Nanobody design against a Flavobacteriaceae Kazal domain protein

The target was a Kazal domain protein from a Flavobacteriaceae bacterium. Its site consisted mostly of loops and short strands and was rich in acidic side chains.

Target sequence: MLVSPALLMGCTANKVIEDPCLGPAKNTPCTKEYRPVCGCDNKTYSNDCTAAAAGVKSWSPGACDEE

Starting nanobody, 126 residues: QVQLVESGGGLVQAGGSLRLSCAVSGRTRGIYLMGWFRQAPGKEREFVATIFWSTGTTLYADSVKGRFTISRDTAKNMVFLQMNSLKIEDTALYYCAVAPASERYVEITVSTYRYWGQGTQVTVSS

Predicted structure:
Amino acid sequence: MLVSPALLMGCTANKVIEDPCLGPAKNTPCTKEYRPVCGCDNKTYSNDCTAAAAGVKSWSPGACDEE
Amino acid sequence: QVQLVESGGGLVQAGGSLRLSCAVSGRTRGIYLMGWFRQAPGKEREFVATIFWSTGTTLYADSVKGRFTISRDTAKNMVFLQMNSLKIEDTALYYCAVAPASERYVEITVSTYRYWGQGTQVTVSS
Repeated sequence: MLVSPALLMGCTANKVIEDPCLGPAKNTPCTKEYRPVCGCDNKTYSNDCTAAAAGVKSWSPGACDEE
Repeated sequence: QVQLVESGGGLVQAGGSLRLSCAVSGRTRGIYLMGWFRQAPGKEREFVATIFWSTGTTLYADSVKGRFTISRDTAKNMVFLQMNSLKIEDTALYYCAVAPASERYVEITVSTYRYWGQGTQVTVSS
């Protein structure tokens, strides 16, 4: 069963929220240039174009910290 | 990797205020969500408040809305919980917690948070 935010709200006290960092994803073609950025979603993107295509609203230069 | 130390707990009369602090050390760029949870004796750990680290967006349990405020200082890697209009039922051990992972839809529950502090006791008396 695909779980939607509405279904999660019906039977539990747990809250589900859409990440405020993310807007709609886009089918923007991007180069393969590696100039990594860390998105506001705390994910590393290969370049700013790929972050924007994923819908990320803001980012900082450089990869995110890795574990 | 990420270490959390809570402070600021104590004994306070009902109607009073208290401010909790949580200092975060280690790999601070791995922070996606910071949150406060609490556990009263004989009860399960329950959500209090959370903040999205990058955007500053906040979310509160219904039982604390309008009384508690979560905030963050990204320069000092700290998160705070300002607790006003305290009630006897707010008595609990308060935990700071960090979620390093991200998803488009985030469930706010204990399992979402990977790293936890040892807790700081808040006791509200009449």

Numbering ran sequentially along each chain, without an antibody scheme. All structures, and every verdict on whether binding rose, fell or held, came from computation rather than measurement.

The first step combined p.Tyr32Asn and p.Tyr105Ser. In CDR1, Tyr32 had hydrogen-bonded to target Asp19 and lain against Asp19, Asp41 and Asn42; in CDR3, Tyr105 had rested on target Glu18. The variant scored below the starting design. It could not be placed reliably, possibly because small polar side chains covered less surface than the rings.

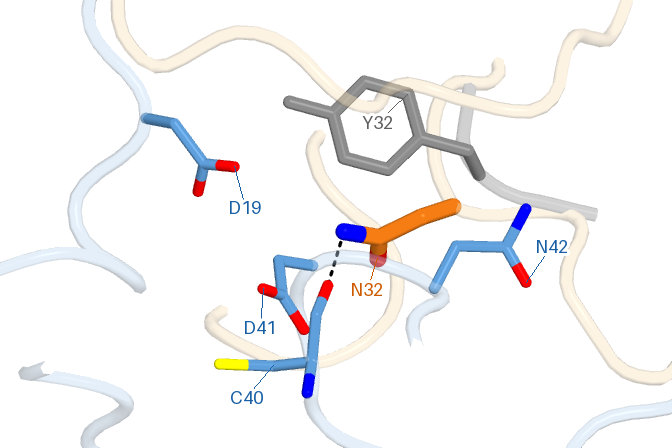
Mutation p.Tyr32Asn near target Asp19, Asp41 and Asn42, with the old side chain gray, the new one orange and target residues blue, as in all close-ups. Dashes in these pictures mark polar contacts in a single prediction; a bond that most other predictions lack is treated as absent in the text.

Next came p.Phe52Met and p.Ile108Gln. Phe52 in CDR2 had contacted target Ile17, Asp19 and Pro20, while Ile108 in CDR3 had touched Ile17 and made a backbone hydrogen bond with Lys15. Computed binding went down sharply. No dependable pose emerged; flexible methionine and polar glutamine may have suited the greasy surface around Ile17 poorly.

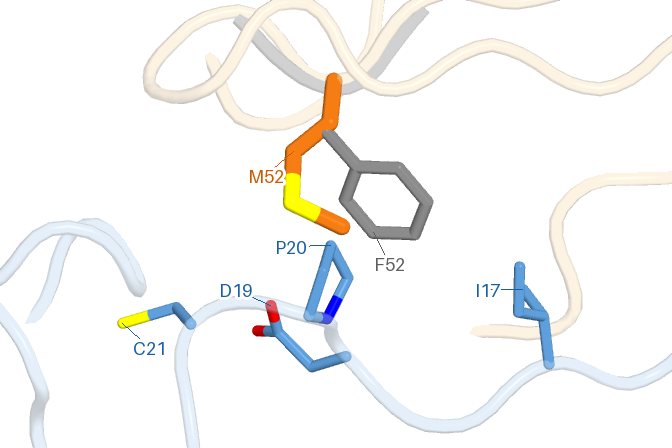
Mutation p.Phe52Met, laid onto the earlier pose, with target Ile17, Asp19 and Pro20.

The third step paired p.Arg29His with p.Tyr105Arg. Arg29 in CDR1 had bonded to the backbone of target Ala63 and touched Asp65, and Tyr105 had lain on Glu18. The pair scored below the start, with an uncertain placement. Offering a positive charge near Glu18 was apparently not enough in this combination.

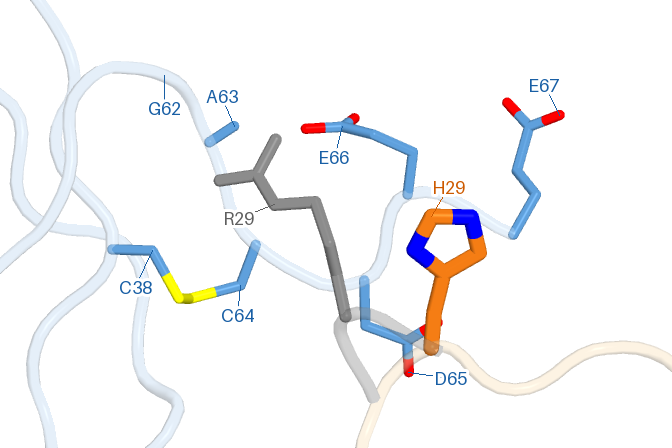
Mutation p.Arg29His with target Ala63, Asp65 and Glu66.

Then p.Arg27Tyr and p.Ile108Pro replaced a CDR1 arginine bonded to the backbone of target Glu66 and the isoleucine beside target Lys15 and Ile17. Computed binding went down, and the pose was unresolved. Proline has no amide hydrogen and restricts the backbone, which could have disturbed the pairing with Lys15.

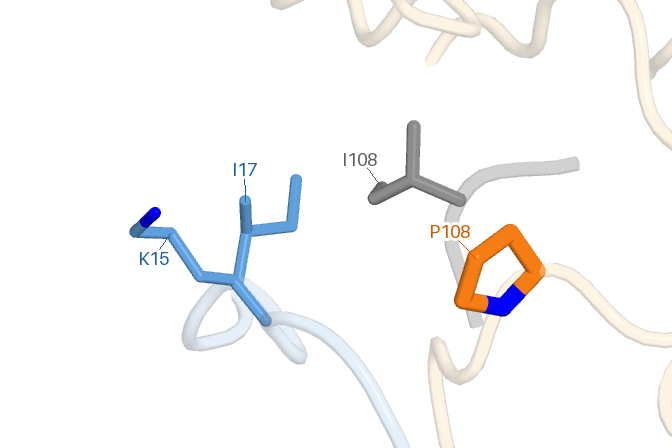
Mutation p.Ile108Pro with target Lys15 and Ile17.

In step five, p.Tyr32Asp changed the ring over target Asp19, Asp41 and Asn42, and p.Arg114His changed a CDR3 residue salt-bridged to target Glu67. This design scored below the start and had no trustworthy pose. Both mutations made the binder less positive, a likely handicap against acidic partners.

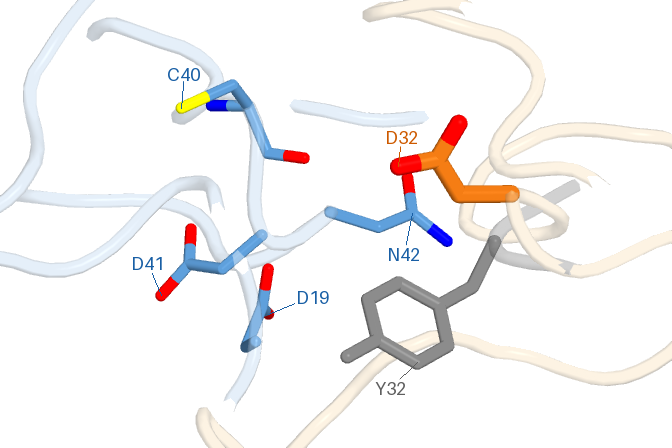
Mutation p.Tyr32Asp, laid onto the earlier pose, with target Asp19, Asp41 and Asn42.

Step six introduced p.Thr57Val and p.Glu103Gly. Thr57 in CDR2 had sat on target Pro20, and Glu103 in CDR3 had only grazed Asp19. Computed binding went up, making this the best design so far, and both mutations were kept. Val57 stayed on Pro20, Gly103 brushed Asp19 and Lys43, and the backbone of binder Ser102 gained a hydrogen bond to target Lys43. Either a nonpolar partner for proline or the removal of an acid near Asp19 could have helped.

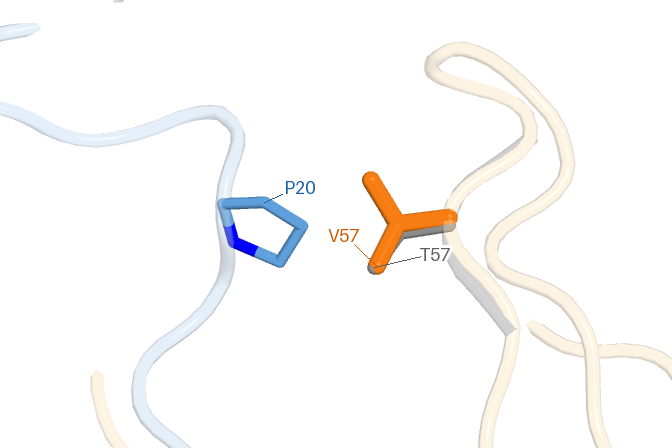
Mutation p.Thr57Val with target Pro20.

On that background, p.Tyr32Gly was joined by p.Val106Gly. Tyr32 had covered target Asp19, Asp41 and Asn42, and Val106 in CDR3 had paired backbones with target Ile17. The result scored far below the best design so far. Its position was uncertain, perhaps because the glycines removed the ring and loosened the paired stretch of CDR3.

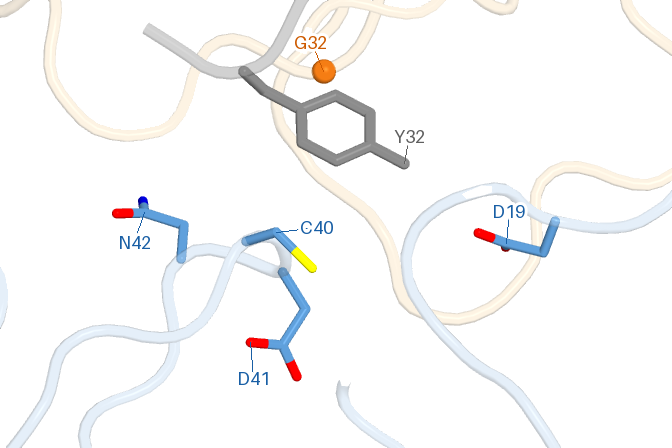
Mutation p.Tyr32Gly with target Asp19, Asp41 and Asn42.

Step eight made p.Arg27Asn and p.Gly30Asp in CDR1. Arg27 by then only skimmed target Asp65 to Glu67, and the Gly30 backbone bonded to target Asn42. Computed binding went down. Asn27 formed a hydrogen bond to target Glu67, but Asp30 pressed against that same acid, and repulsion probably outweighed the gain.

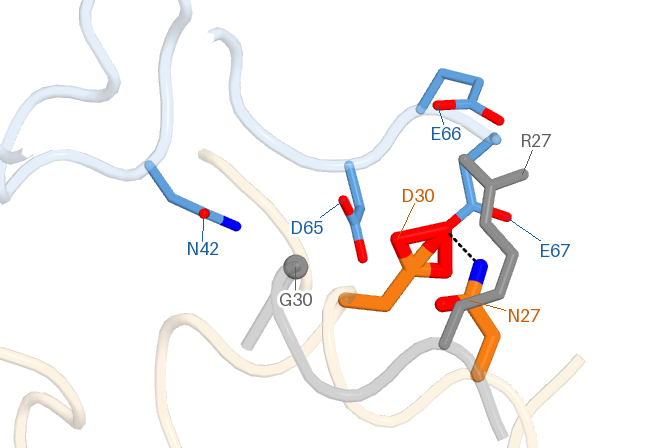
Mutations p.Arg27Asn and p.Gly30Asp with target Asn42 and Glu67.

In step nine, p.Arg27Asn, at that lightly engaged arginine, accompanied p.Arg104Trp. Arg104 in CDR3 had formed a salt bridge with target Glu18, leaned on Glu18 and Leu22, and bonded to the backbones of Asp19 and Gly23. A large drop in computed binding followed, with no reliable pose. Tryptophan likely could not reproduce arginine's charge and hydrogen bonding.

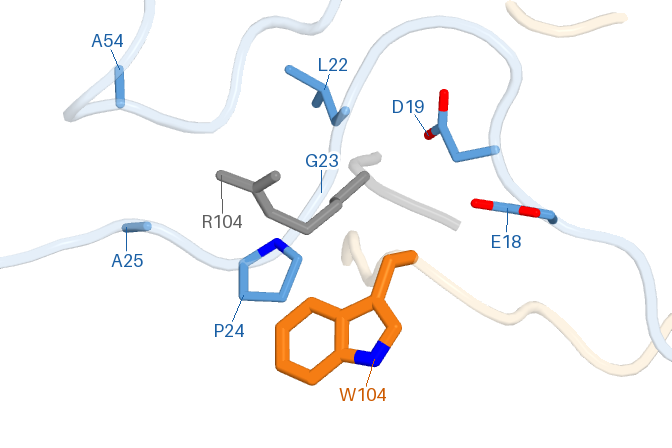
Mutation p.Arg104Trp with target Glu18, Asp19, Leu22 and Gly23.

Step ten applied p.Tyr32Asn and p.Tyr105Ser to the newer background, where the tyrosines still met target Asp19, Asp41, Asn42 and Glu18. The variant scored far below the best design so far and again lacked a settled placement. Val57 and Gly103 evidently did not compensate for the missing rings.

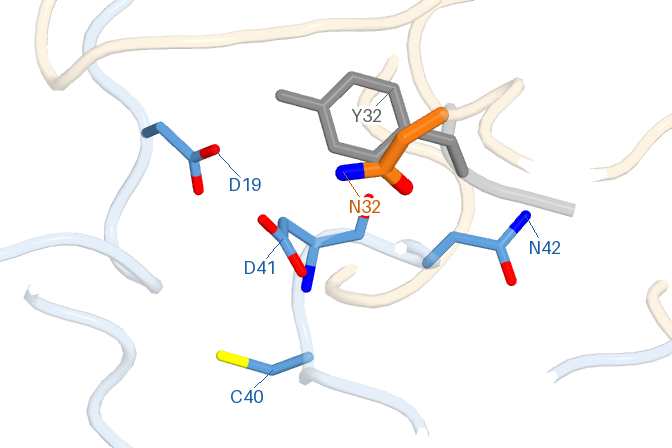
Mutation p.Tyr32Asn with target Asp19, Asp41 and Asn42.

CDR2 next received p.Phe52Ile and p.Thr55Asn. Both old residues had touched target Pro20, with Phe52 also reaching Ile17 and Asp19. Computed binding went down, and the complex was poorly defined. Branched isoleucine and more polar asparagine may have fitted less well around the proline.

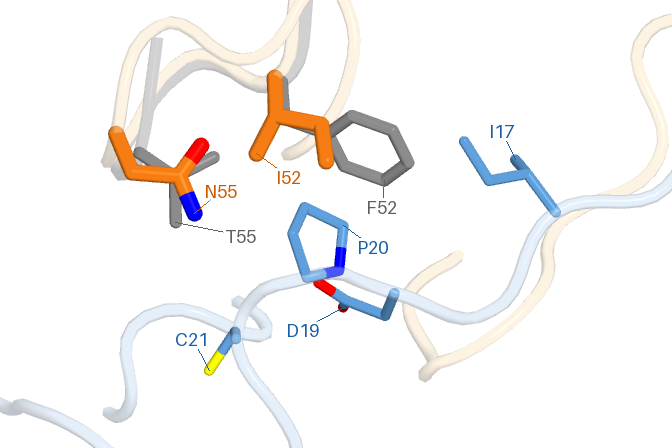
Mutations p.Phe52Ile and p.Thr55Asn, laid onto the earlier pose, with target Ile17, Asp19 and Pro20.

Step twelve combined p.Tyr32Arg, at the ring facing target Asp19, with p.Arg104Lys, at the arginine linking target Glu18 and Gly23. It scored below the best design so far, without a credible pose. Both replacements were positive, suggesting that shape and hydrogen-bond geometry mattered beyond charge.

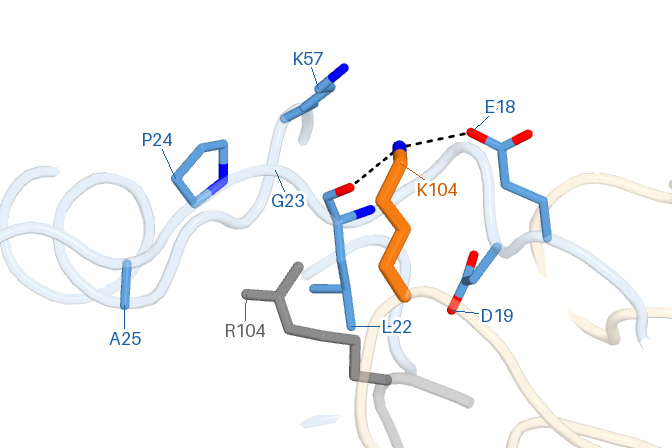
Mutation p.Arg104Lys with target Glu18, Asp19, Leu22 and Gly23.

Then came p.Gly103Asn and p.Tyr105Ser. Gly103 had lightly touched target Asp19 and Lys43, and Tyr105 had covered Glu18. Computed binding went down steeply, leaving the placement in doubt. Loss of the ring was a plausible cause, though asparagine might also have constrained the loop.

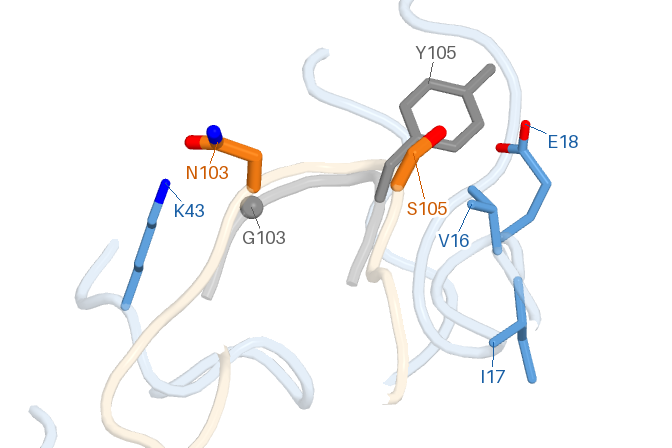
Mutations p.Gly103Asn and p.Tyr105Ser with target Glu18 and Lys43.

Step fourteen tried p.Arg29Phe and p.Tyr32Gln. Arg29 now bonded to target Ser60, the backbone from Pro61 to Ala63, and Asp65; Tyr32 retained its contacts with Asp19, Asp41 and Asn42. The design scored below the best so far. Phe29 lay on target Glu67, and Gln32 kept the Asp19 hydrogen bond but lost the packing. The backbone bonds from binder Gly30 to target Asn42 and binder Tyr60 to target Lys15 also disappeared. Bonding to Asp19 seemed insufficient by itself.

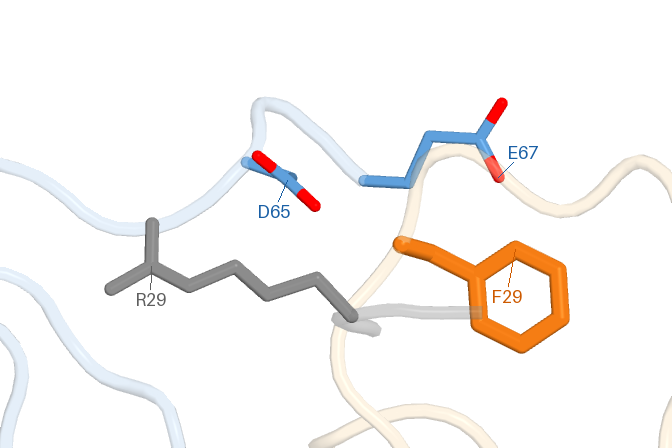
Mutation p.Arg29Phe, with the old binder laid onto the new pose, near target Asp65 and Glu67.

Step fifteen used p.Arg29Ile and p.Tyr32Phe, starting from the same arginine network along target Ser60 to Asp65 and the same ring over Asp19. Computed binding went up, and both mutations were carried forward. Phe32 lost the hydrogen bond but still lay against target Asp19, Asp41 and Asn42. Ile29 met target Glu67, while binder Arg27, Thr28 and Gly30 gained contacts with Glu67, Asp65 and Glu66, respectively. Binder Asp62 lost its salt bridge to target Lys15. Keeping a ring while CDR1 settled along the target's tail may have explained the gain.

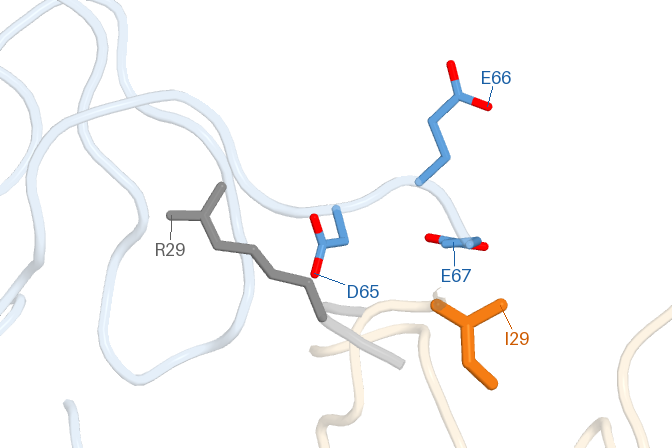
Mutation p.Arg29Ile, with the old binder laid onto the new pose, near target Asp65, Glu66 and Glu67.

Next, p.Phe32Gly and p.Phe52Tyr altered the rings on target Asp19, Asp41 and Asn42 and on Ile17, Asp19 and Pro20. This variant scored far below the best design so far. The binder shifted, with Tyr52 bonding to the backbone of target Ile17 but leaving Pro20. Gly32 made no lasting contact, and the recently gained bonds to the target's tail vanished. The missing ring may have let CDR1 slip.

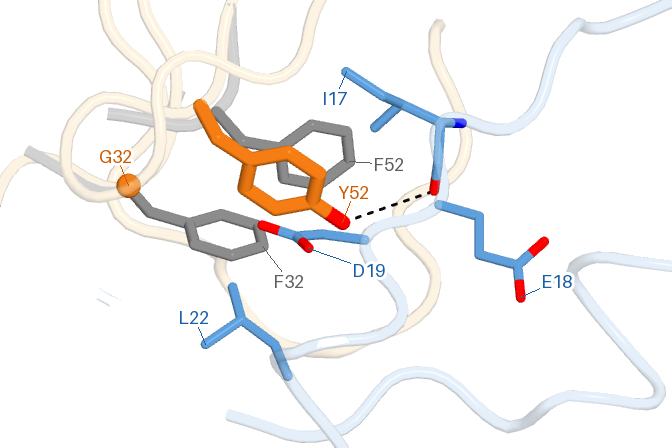
Mutations p.Phe32Gly and p.Phe52Tyr, with the old binder laid onto the new pose, near target Ile17, Asp19 and Leu22.

Step seventeen paired p.Ala101Arg with p.Tyr105Ser. Ala101 in CDR3 had just reached target Glu67, and Tyr105 had rested on Glu18. Computed binding went down heavily, and no clear pose was found. Every pair containing Ser105 had fared poorly, hinting that the tyrosine mattered, although it was never changed alone.

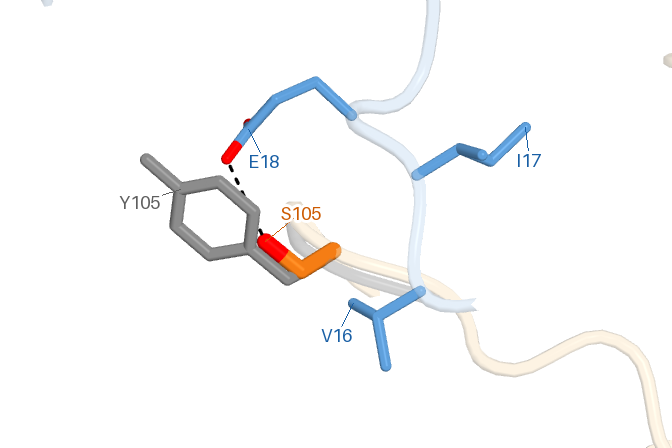
Mutation p.Tyr105Ser with target Val16, Ile17 and Glu18.

Step eighteen made p.Phe32His and p.Ser54Asn. Phe32 had lain against target Asp19, Asp41 and Asn42, and Ser54 in CDR2 against Cys40. The design scored above the best so far, and both mutations were kept. His32 restored the hydrogen bond to target Asp19 while resting on Asp41 and Asn42, and Asn54 bonded to the Cys40 backbone. Binder Thr55 regained target Pro20, though binder Ser102 lost its bond to Asp41. A polar ring and a longer hydrogen-bond donor may both have contributed.

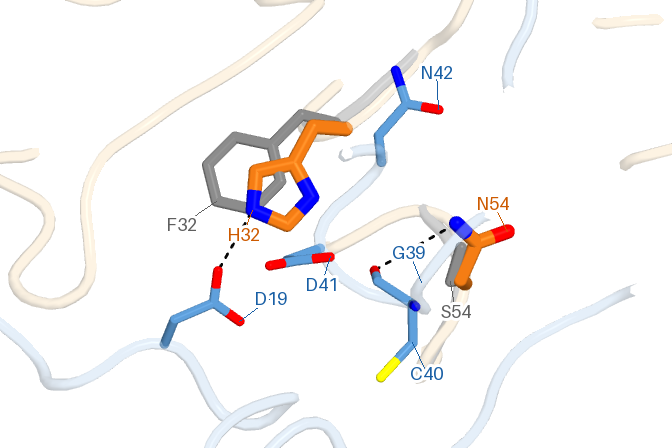
Mutations p.Phe32His and p.Ser54Asn with target Asp19, Cys40, Asp41 and Asn42.

This was the best design overall. Carrying p.Arg29Ile, p.Tyr32His, p.Ser54Asn, p.Thr57Val and p.Glu103Gly, it scored far above the start and had a confidently predicted interface.

Final sequence: QVQLVESGGGLVQAGGSLRLSCAVSGRTIGIHLMGWFRQAPGKEREFVATIFWNTGVTLYADSVKGRFTISRDTAKNMVFLQMNSLKIEDTALYYCAVAPASGRYVEITVSTYRYWGQGTQVTVSS

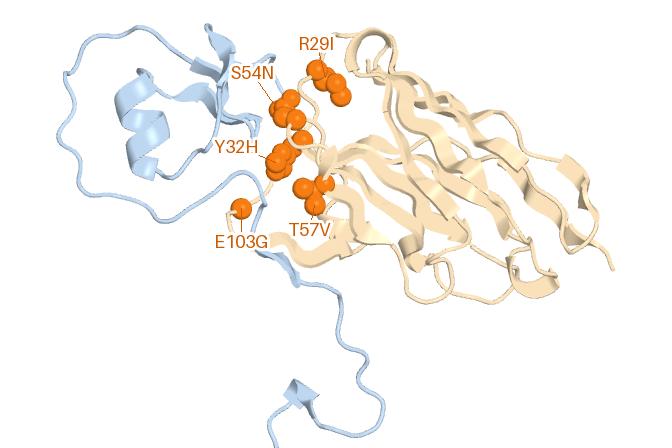
The final complex, with the target pale blue, the binder pale orange and side chains differing from the start as orange spheres.

Because mutations came in pairs, preferences at single positions remained inferences. The predictions favored a ring at binder position 32, with histidine able both to bond to target Asp19 and to cover Asp41 and Asn42. They favored Phe52 and Val57 around target Pro20, Asn54 at Cys40, and Ile29 beside the acidic tail. In CDR3, they favored glycine at 103, Arg104 and Tyr105 at target Glu18, and Val106 and Ile108 pairing backbones with target Ile17 and Lys15. They disfavored designs that removed these rings, put glycine or proline in the paired stretch, or placed acids beside target Asp19 or Glu67, and added positive charge did not rescue designs that had lost a ring.